# Mutating a nanobody against an Achromobacter DUF6984 family protein

Target, the DUF6984 family protein: MMRKLRAAEIGFLKKMIECSGCERKISWPLEDLLVEEMDDGDMGSLSFVSEKSCRALGEDIAKTEFFDKDGILVLVTLSLDNYGDLFEMDVWKTDFSRLIAFPIV

Starting nanobody: QVQLVQSGGGLVQAGGSLRLSCAASVRDFSGYIFGWYRQAPGKQRELVADITTKGTTIYADSGKGRFTISRDNAKNTVYLQMNRLKPEDTAVYYCHARRKYSREDMAWGQGTQVTVSS

Backbone model:
């Protein structure tokens, strides 16, 4: 199901993009983007919706890790598609449990 | 379905090095994200290193600067190079494979004992 990004997701993504130095590569305000939640056991992974055909995974542009509220390490990777648009935020909580919260940034 | 077969490991003195290997039996190796986890007696399994389909690596603090994860897509193999080993690194090490879009495509290797003597 498509939805807009939540406020916490926008804040987290802005920080990831800012730290990577890739701000000029993102052509749309995050507030306007549509995402789908991935079937990852509620770990928080998102795919970015696009109408372009033949989309494929492109480059990874940012990575980070943080500890969730329960102290479990969470890995995050942000990637672009082959057109240079946001493709996916992969969130991997390392004990396989659901994500409690993105950190406040 | 992914099957993971591990090799390497064993007994080594502190300060030594080991390389763990994880051979994957799968058609689309390049589509998988791999990781190494470890479990010491009485402790929970913890991440050591993760490597994305594009080769981006993330390391847990315990092995940062000493451990290197790598992948060889031509050989369908993932490696963990462990340098400057400490007794605290003693654990069973497991490789893990996951596919981004599906939890059902996760798999674990059989485990490899690493013992670091002081």
């Amino acid at each position: 199901m498509m939805r807009k990004l939540r406020a916490a997701e926008i804040g987290f993504l802005k920080k990831m993009i800012e730290c990577s130095g890739c701000e000029r590569k993102i052509s749309w305000p995050l507030e306007d983007l549509l995402v789908e939640e991935m079937d990852d056991g509620d770990m928080g992974s998102l795919s970015f919706v696009s109408e372009k055909s033949c989309r494929a995974l492109g480059e990874d542009i940012a990575k980070t890790e943080f500890f969730d509220k329960d102290g479990i390490l969470v890995l995050v990777t942000l990637s672009l598609d082959n057109y240079g648009d946001l493709f996916e935020m992969d969130v991997w909580k390392t004990d396989f449990s659901r994500l409690i919260a993105f950190p406040i940034v | 379905q992914v099957q993971l077969v591990q090799s390497g490991g064993g007994l080594v003195q502190a300060g030594g090095s080991l390389r763990l290997s994880c051979a994957a039996s799968v058609r689309d190796f390049s589509g998988y994200i791999f990781g190494w986890y470890r479990q010491a007696p009485g402790k929970q399994r913890e991440l050591v290193a993760d490597i994305t389909t594009k080769g981006t690596t993330i390391y847990a603090d315990s092995g940062k600067g000493r451990f290197t994860i790598s992948r060889d897509n031509a050989k369908n193999t993932v490696y963990l190079q462990m340098n400057r080993l400490k007794p605290e690194d003693t654990a069973v090490y497991y490789c893990h494979a996951r596919r981004k879009y599906s939890r059902e495509d996760m798999a674990w290797g059989q485990g490899t004992q690493v013992t670091v003597s002081s």

The site combined target strands bearing K63, L75, T77, E88, D90 and W92 with loops bearing M38, D40, D60 and F96. The nanobody's CDR2 lay against target D60, K63 and L75, its CDR3 against target E88, D90 and W92, and its framework against target L75, W92, T94 and F96. Numbering is sequential along each chain, not an antibody scheme.

Structures and outcomes were computed rather than measured, each effect coming from a comparison of predicted interfaces. Every round mutated the baseline, the best nanobody up to that point.

## 1. D50→Y/R103→K

Binder D50 rested on target L75, and binder R103 on target D40. In this variant, predicted binding was far weaker than in the baseline. No reliable binding pose emerged, and neither mutation could be singled out.

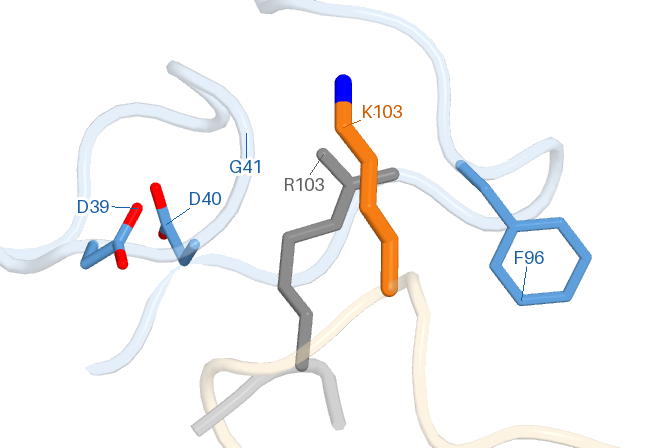
R103→K near target D39, D40 and F96, with the old side chain gray, the new one orange and target residues blue. These views use one predicted model apiece and draw its polar contacts as dashes; the description keeps to bonds found in a majority of the models.

## 2. K54→D/Y101→N

Binder K54 touched target L57 and D60, while binder Y101 touched target M38 and E88. Predicted affinity diminished sharply. N101 hydrogen-bonded to target E88, and D54 paired with target K63 but sat near target D60, which lost its hydrogen bonds to binder T52 and T56. Repulsion between the aspartates may have contributed.

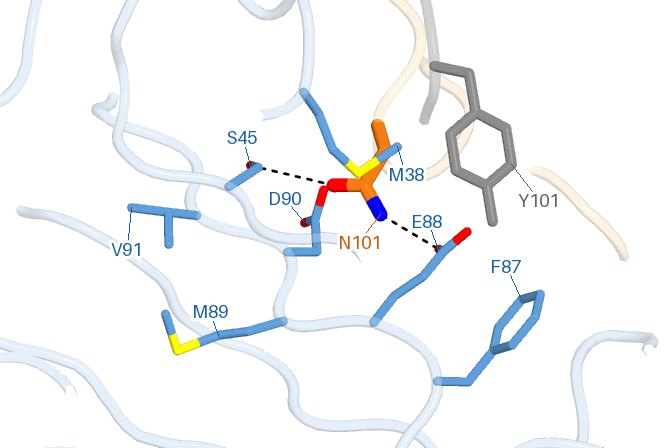
Y101→N near target M38, E88 and D90.

## 3. T52→G

Binder T52 hydrogen-bonded to target D60 and lay against target T77. The mutation greatly reduced modelled binding. The nanobody could not be placed with confidence; glycine may have both removed those contacts and made CDR2 too flexible.

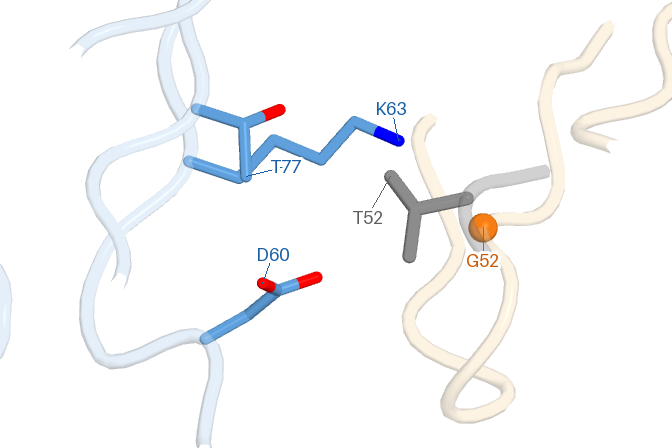
T52→G near target D60, K63 and T77.

## 4. T57→L/R98→L

Binder T57 made a backbone hydrogen bond to target K63, and binder R98 formed a salt bridge with target D90 while leaning on target W92. Judged against the baseline, the predicted hold was far looser. The pose was uncertain, so the missing arginine charge remained only a possible cause.

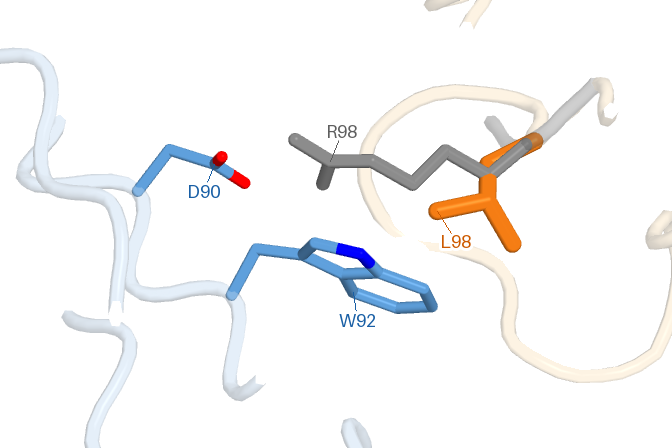
R98→L, overlaid on the baseline's pose, near target D90 and W92.

## 5. T52→A

Alanine replaced the binder threonine that contacted target D60 and T77. The expected grip was much looser than before. A52 only grazed target D60 and K63, and the latter traded its hydrogen bond to binder T57 for a salt bridge with binder D50. As with glycine, too little side chain probably remained to anchor CDR2.

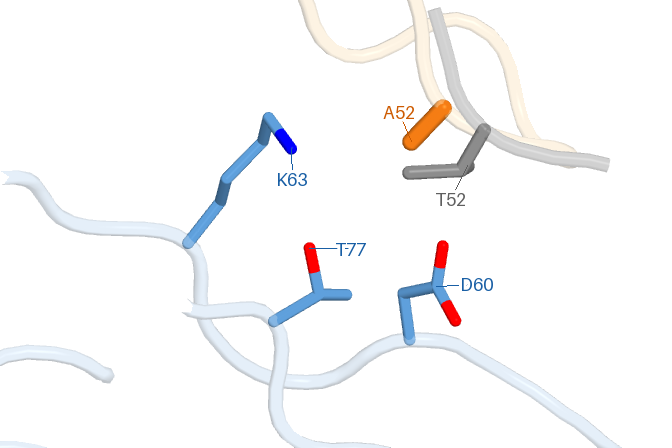
T52→A beside target D60, K63 and T77.

## 6. I33→Y

Binder I33, in CDR1, only brushed target D90. With tyrosine, computed binding was weaker than in the baseline. Y33 settled against target D90 while binder K100 lost that contact, suggesting that the ring crowded the lysine.

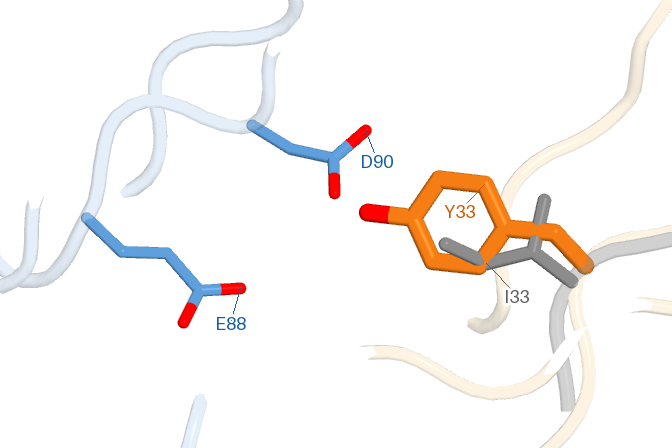
I33→Y near target E88 and D90.

## 7. Y101→E

Binder Y101, in CDR3, lay against target M38 and E88. Predicted affinity improved, and this variant replaced the starting design as the baseline. E101 made no lasting contact with the target, so the contacts did not explain the gain.

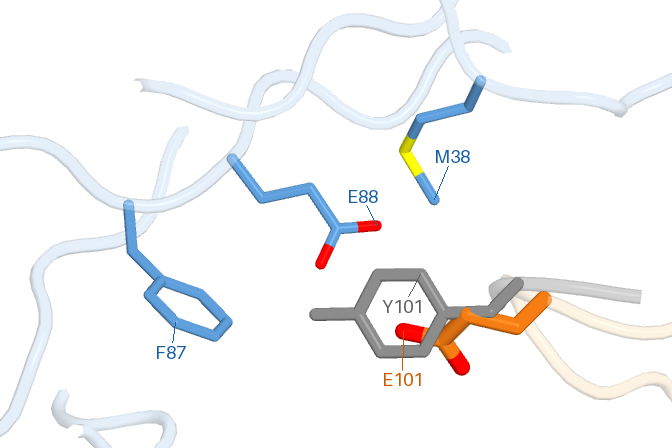
Y101→E near target M38, F87 and E88.

## 8. K54→T/I58→F

Binder K54 touched target L57 and D60, and binder I58 touched target K63, E65 and L75. The pair did essentially nothing to modelled binding and was not kept. Both positions retained their partners. T54 added a hydrogen bond to target D60, perhaps offset by losses such as the salt bridge from binder K64 to target E65.

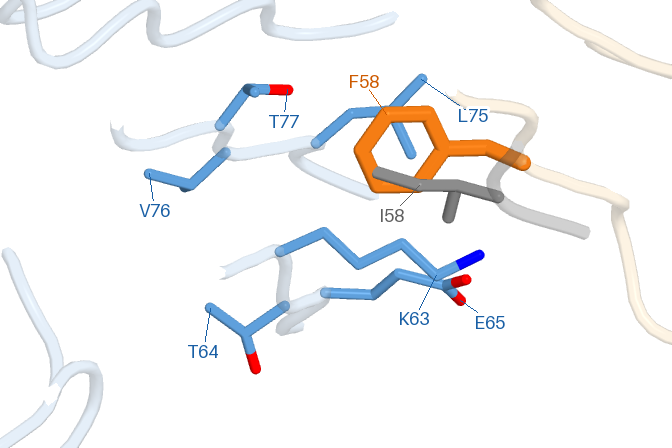
I58→F near target K63, E65 and L75.

## 9. T52→R

Binder T52 still engaged target D60 and T77. Against the baseline, the variant's predicted hold was far looser. R52 formed salt bridges with target D60 and D90, while binder K54 lost contact with target D60. These contacts did not account for so large a loss.

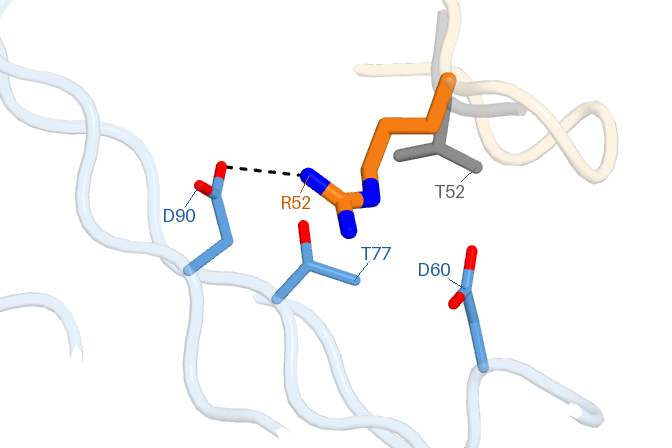
T52→R near target D60, T77 and D90.

## 10. K54→R

Binder K54 rested on target loop residues L57 and D60. The computed grip was looser than before. R54 kept both contacts and hydrogen-bonded to the backbone of target G58, but binder I58 lost contact with target E65. The bulkier side chain may have shifted CDR2.

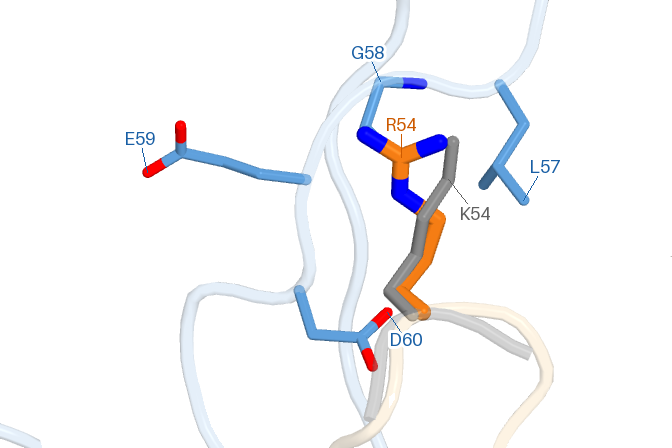
K54→R near target L57, G58 and D60.

## 11. T52→R/K54→R

Binder T52 and K54 both contacted target D60, and also target T77 and L57, respectively. With two arginines, predicted binding was far weaker than in the baseline. R52 again bridged target D60 and D90, while R54 scarcely reached the target. Each mutation had been unfavorable alone, and combining them brought no rescue.

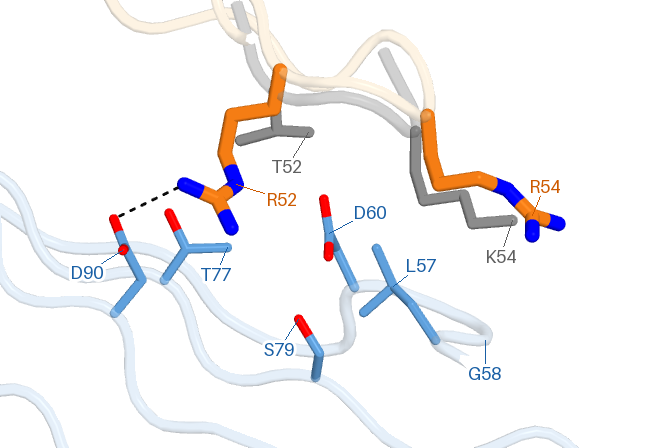
T52→R/K54→R near target L57, D60, T77 and D90.

## 12. T52→R/I58→F

Binder T52 contacted target D60 and T77, and binder I58 lay across target K63, E65 and L75. Predicted affinity improved, and both mutations joined E101 in the baseline.

R52 formed the same salt bridges as in round 9, F58 lay on target K63 and L75, and binder Y37 gained contact with target F96. Only F58 distinguished this variant from round 9, yet it had brought no gain alongside K54→T. The mutations therefore appeared interdependent, with the ring perhaps seating CDR2 so that arginine fitted.

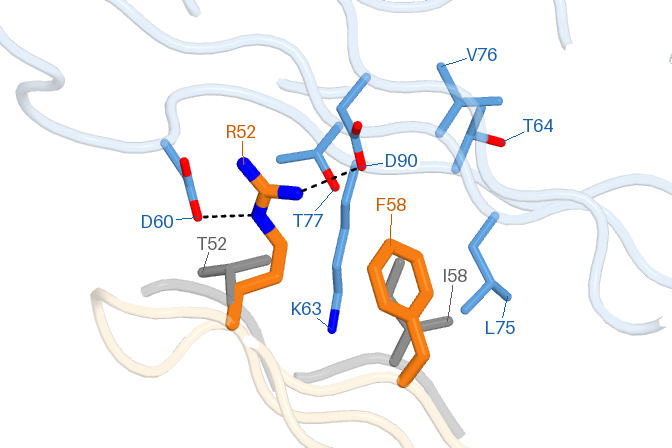
T52→R/I58→F near target D60, K63, L75, T77 and D90.

## 13. K54→R/E101→G

Binder K54 now touched only target L57, and binder E101 had no steady partner. Modelled binding was essentially unchanged, and the baseline stood. R54 hydrogen-bonded to the backbone of target G58, G101 skimmed target M38 to D40, and binder R103 lost its hydrogen bond to the backbone of target D40. These changes may have cancelled out.

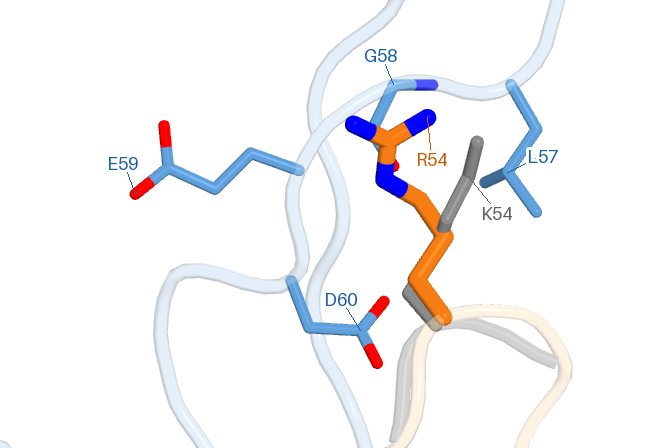
K54→R beside target L57, G58 and D60.

## 14. F58→Y/R103→K

Binder F58 lay on target K63 and L75, and binder R103 hydrogen-bonded to the backbones of target D40 and F96. The expected hold was looser than the baseline's. Y58 added hydrogen bonds to target V76 and T77, while K103 lost the one to target D40. That loss, or the cost of burying a hydroxyl, could have been responsible.

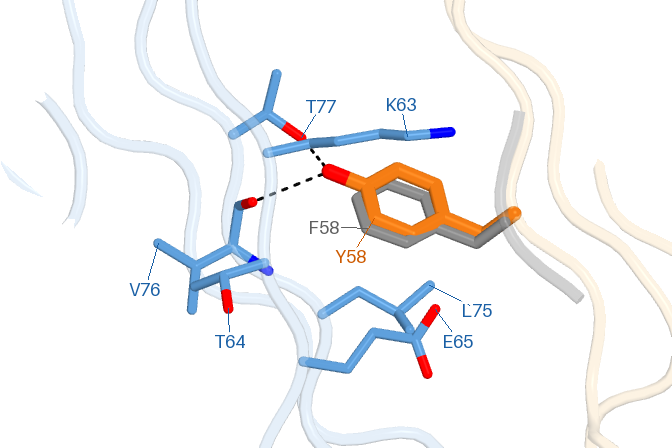
F58→Y near target K63, L75, V76 and T77.

## 15. T56→D/M106→F

Binder T56 hydrogen-bonded to target D60 and touched target K63, while binder M106 rested on target W92 and F96. The predicted grip was much looser than before. D56 paired with target K63 but brought a like charge near target D60, and F106 found no stable contact. Repulsion and lost hydrophobic packing were both plausible causes.

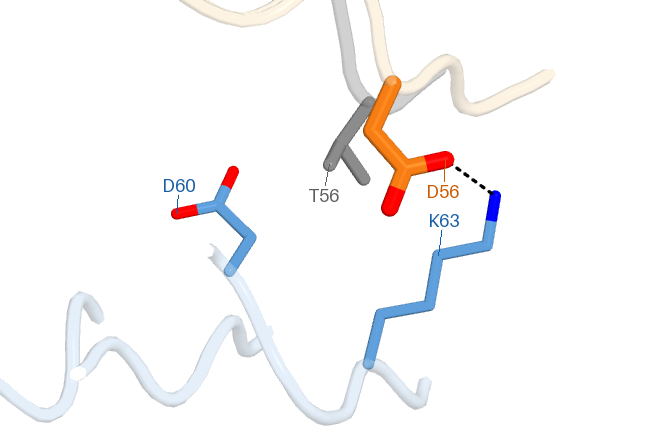
T56→D near target D60 and K63.

## 16. I33→S/E101→G

Neither binder I33 nor E101 contacted the target consistently. In this variant, computed binding was stronger than in the baseline, and both mutations were carried forward.

S33 had no steady contact, and G101 only grazed target M38 and D39. Binder R52, however, exchanged its salt bridge with target D60 for hydrogen bonds to target T77 and the backbones of target L75 and D90. Smaller side chains may have allowed this repositioning, although neither mutation was tested alone.

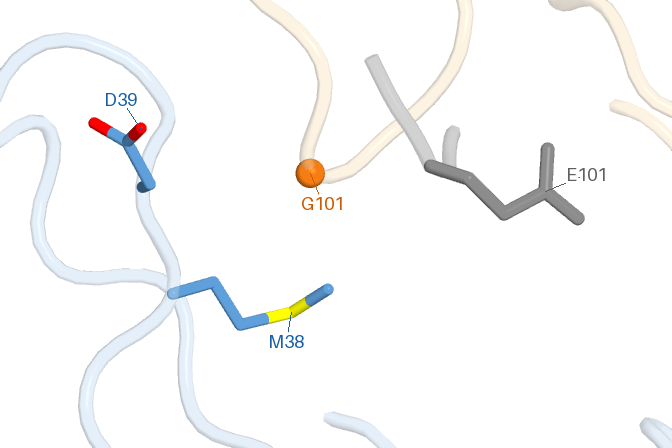
E101→G near target M38 and D39.

## 17. R52→M

Binder R52 hydrogen-bonded to target L75, T77 and D90, also forming a salt bridge with the last. Predicted affinity fell steeply versus the baseline. M52 hardly reached these residues, probably because methionine, though long, lacks arginine's charge and hydrogen-bond donors.

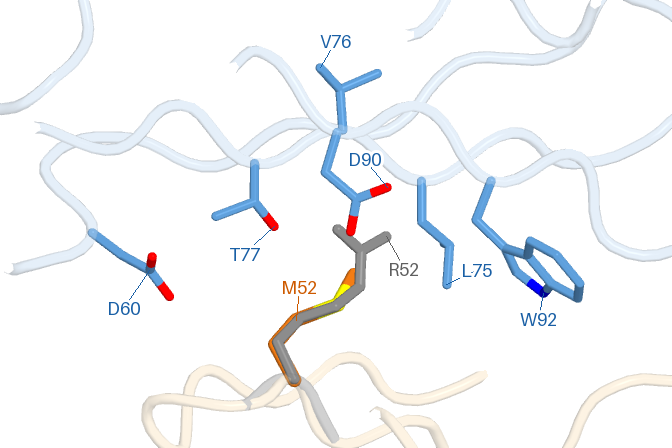
R52→M near target D60, L75, T77 and D90.

## 18. T56→S/G101→R

Binder T56 hydrogen-bonded to target D60 and touched target K63 and T77, while binder G101 brushed target M38 and D39. The pair greatly reduced modelled binding. S56 kept only the hydrogen bond, and R101 touched target M38 and paired with target E88. Binder R52 lost its bond to the backbone of target D90, and binder F58 left target T77. Either the missing methyl group or the added bulk may have unsettled CDR2.

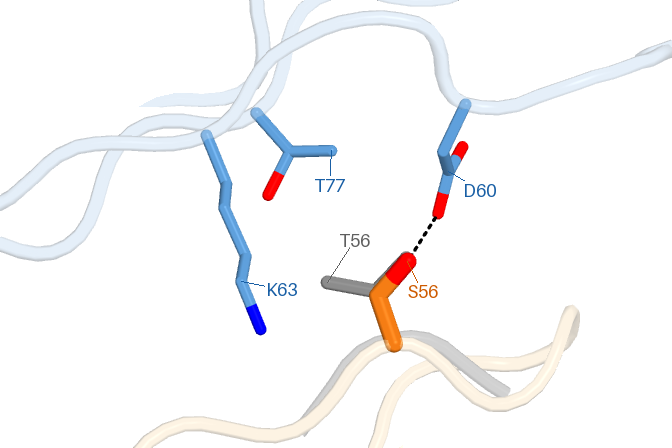
T56→S near target D60, K63 and T77.

## What the predictions favor

The best design came from round 16 and carried I33→S/T52→R/I58→F/Y101→G. It was predicted to bind far better than the start, with a confidently modelled interface.

Final nanobody: QVQLVQSGGGLVQAGGSLRLSCAASVRDFSGYSFGWYRQAPGKQRELVADIRTKGTTFYADSGKGRFTISRDNAKNTVYLQMNRLKPEDTAVYYCHARRKGSREDMAWGQGTQVTVSS

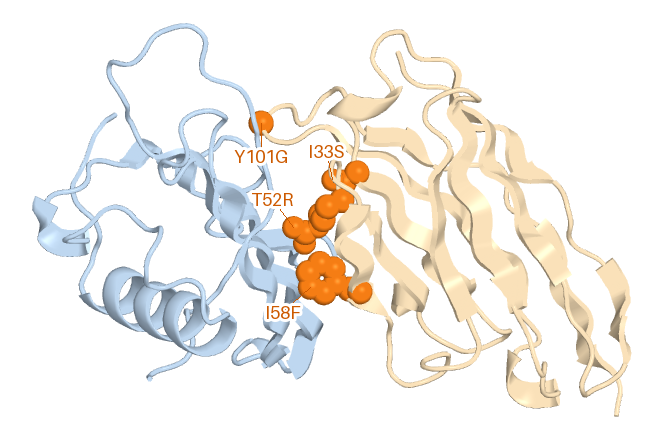
The final complex, with the target pale blue, the binder pale orange and side chains differing from the start as orange spheres.

The predictions favor arginine at binder position 52, bonding to target L75, T77 and D90, provided phenylalanine at 58 lies alongside on target K63 and L75. They also favor keeping binder T56, which combines packing with a hydrogen bond to target D60, and small side chains at binder positions 33 and 101 together.

In the final model, binder Y37, H96, R98, M106 and W108 covered the aromatic patch of target W92 and F96, and binder K100 paired with target D40 and D90. Large side chains and a positive charge appear to suit these respective regions, though none of these positions was tested alone.

The predictions argue against small or nonpolar residues at binder position 52, tyrosine at 33 and, less certainly, acidic residues near target D60. Extra salt bridges and hydrogen bonds did not by themselves ensure better predicted binding.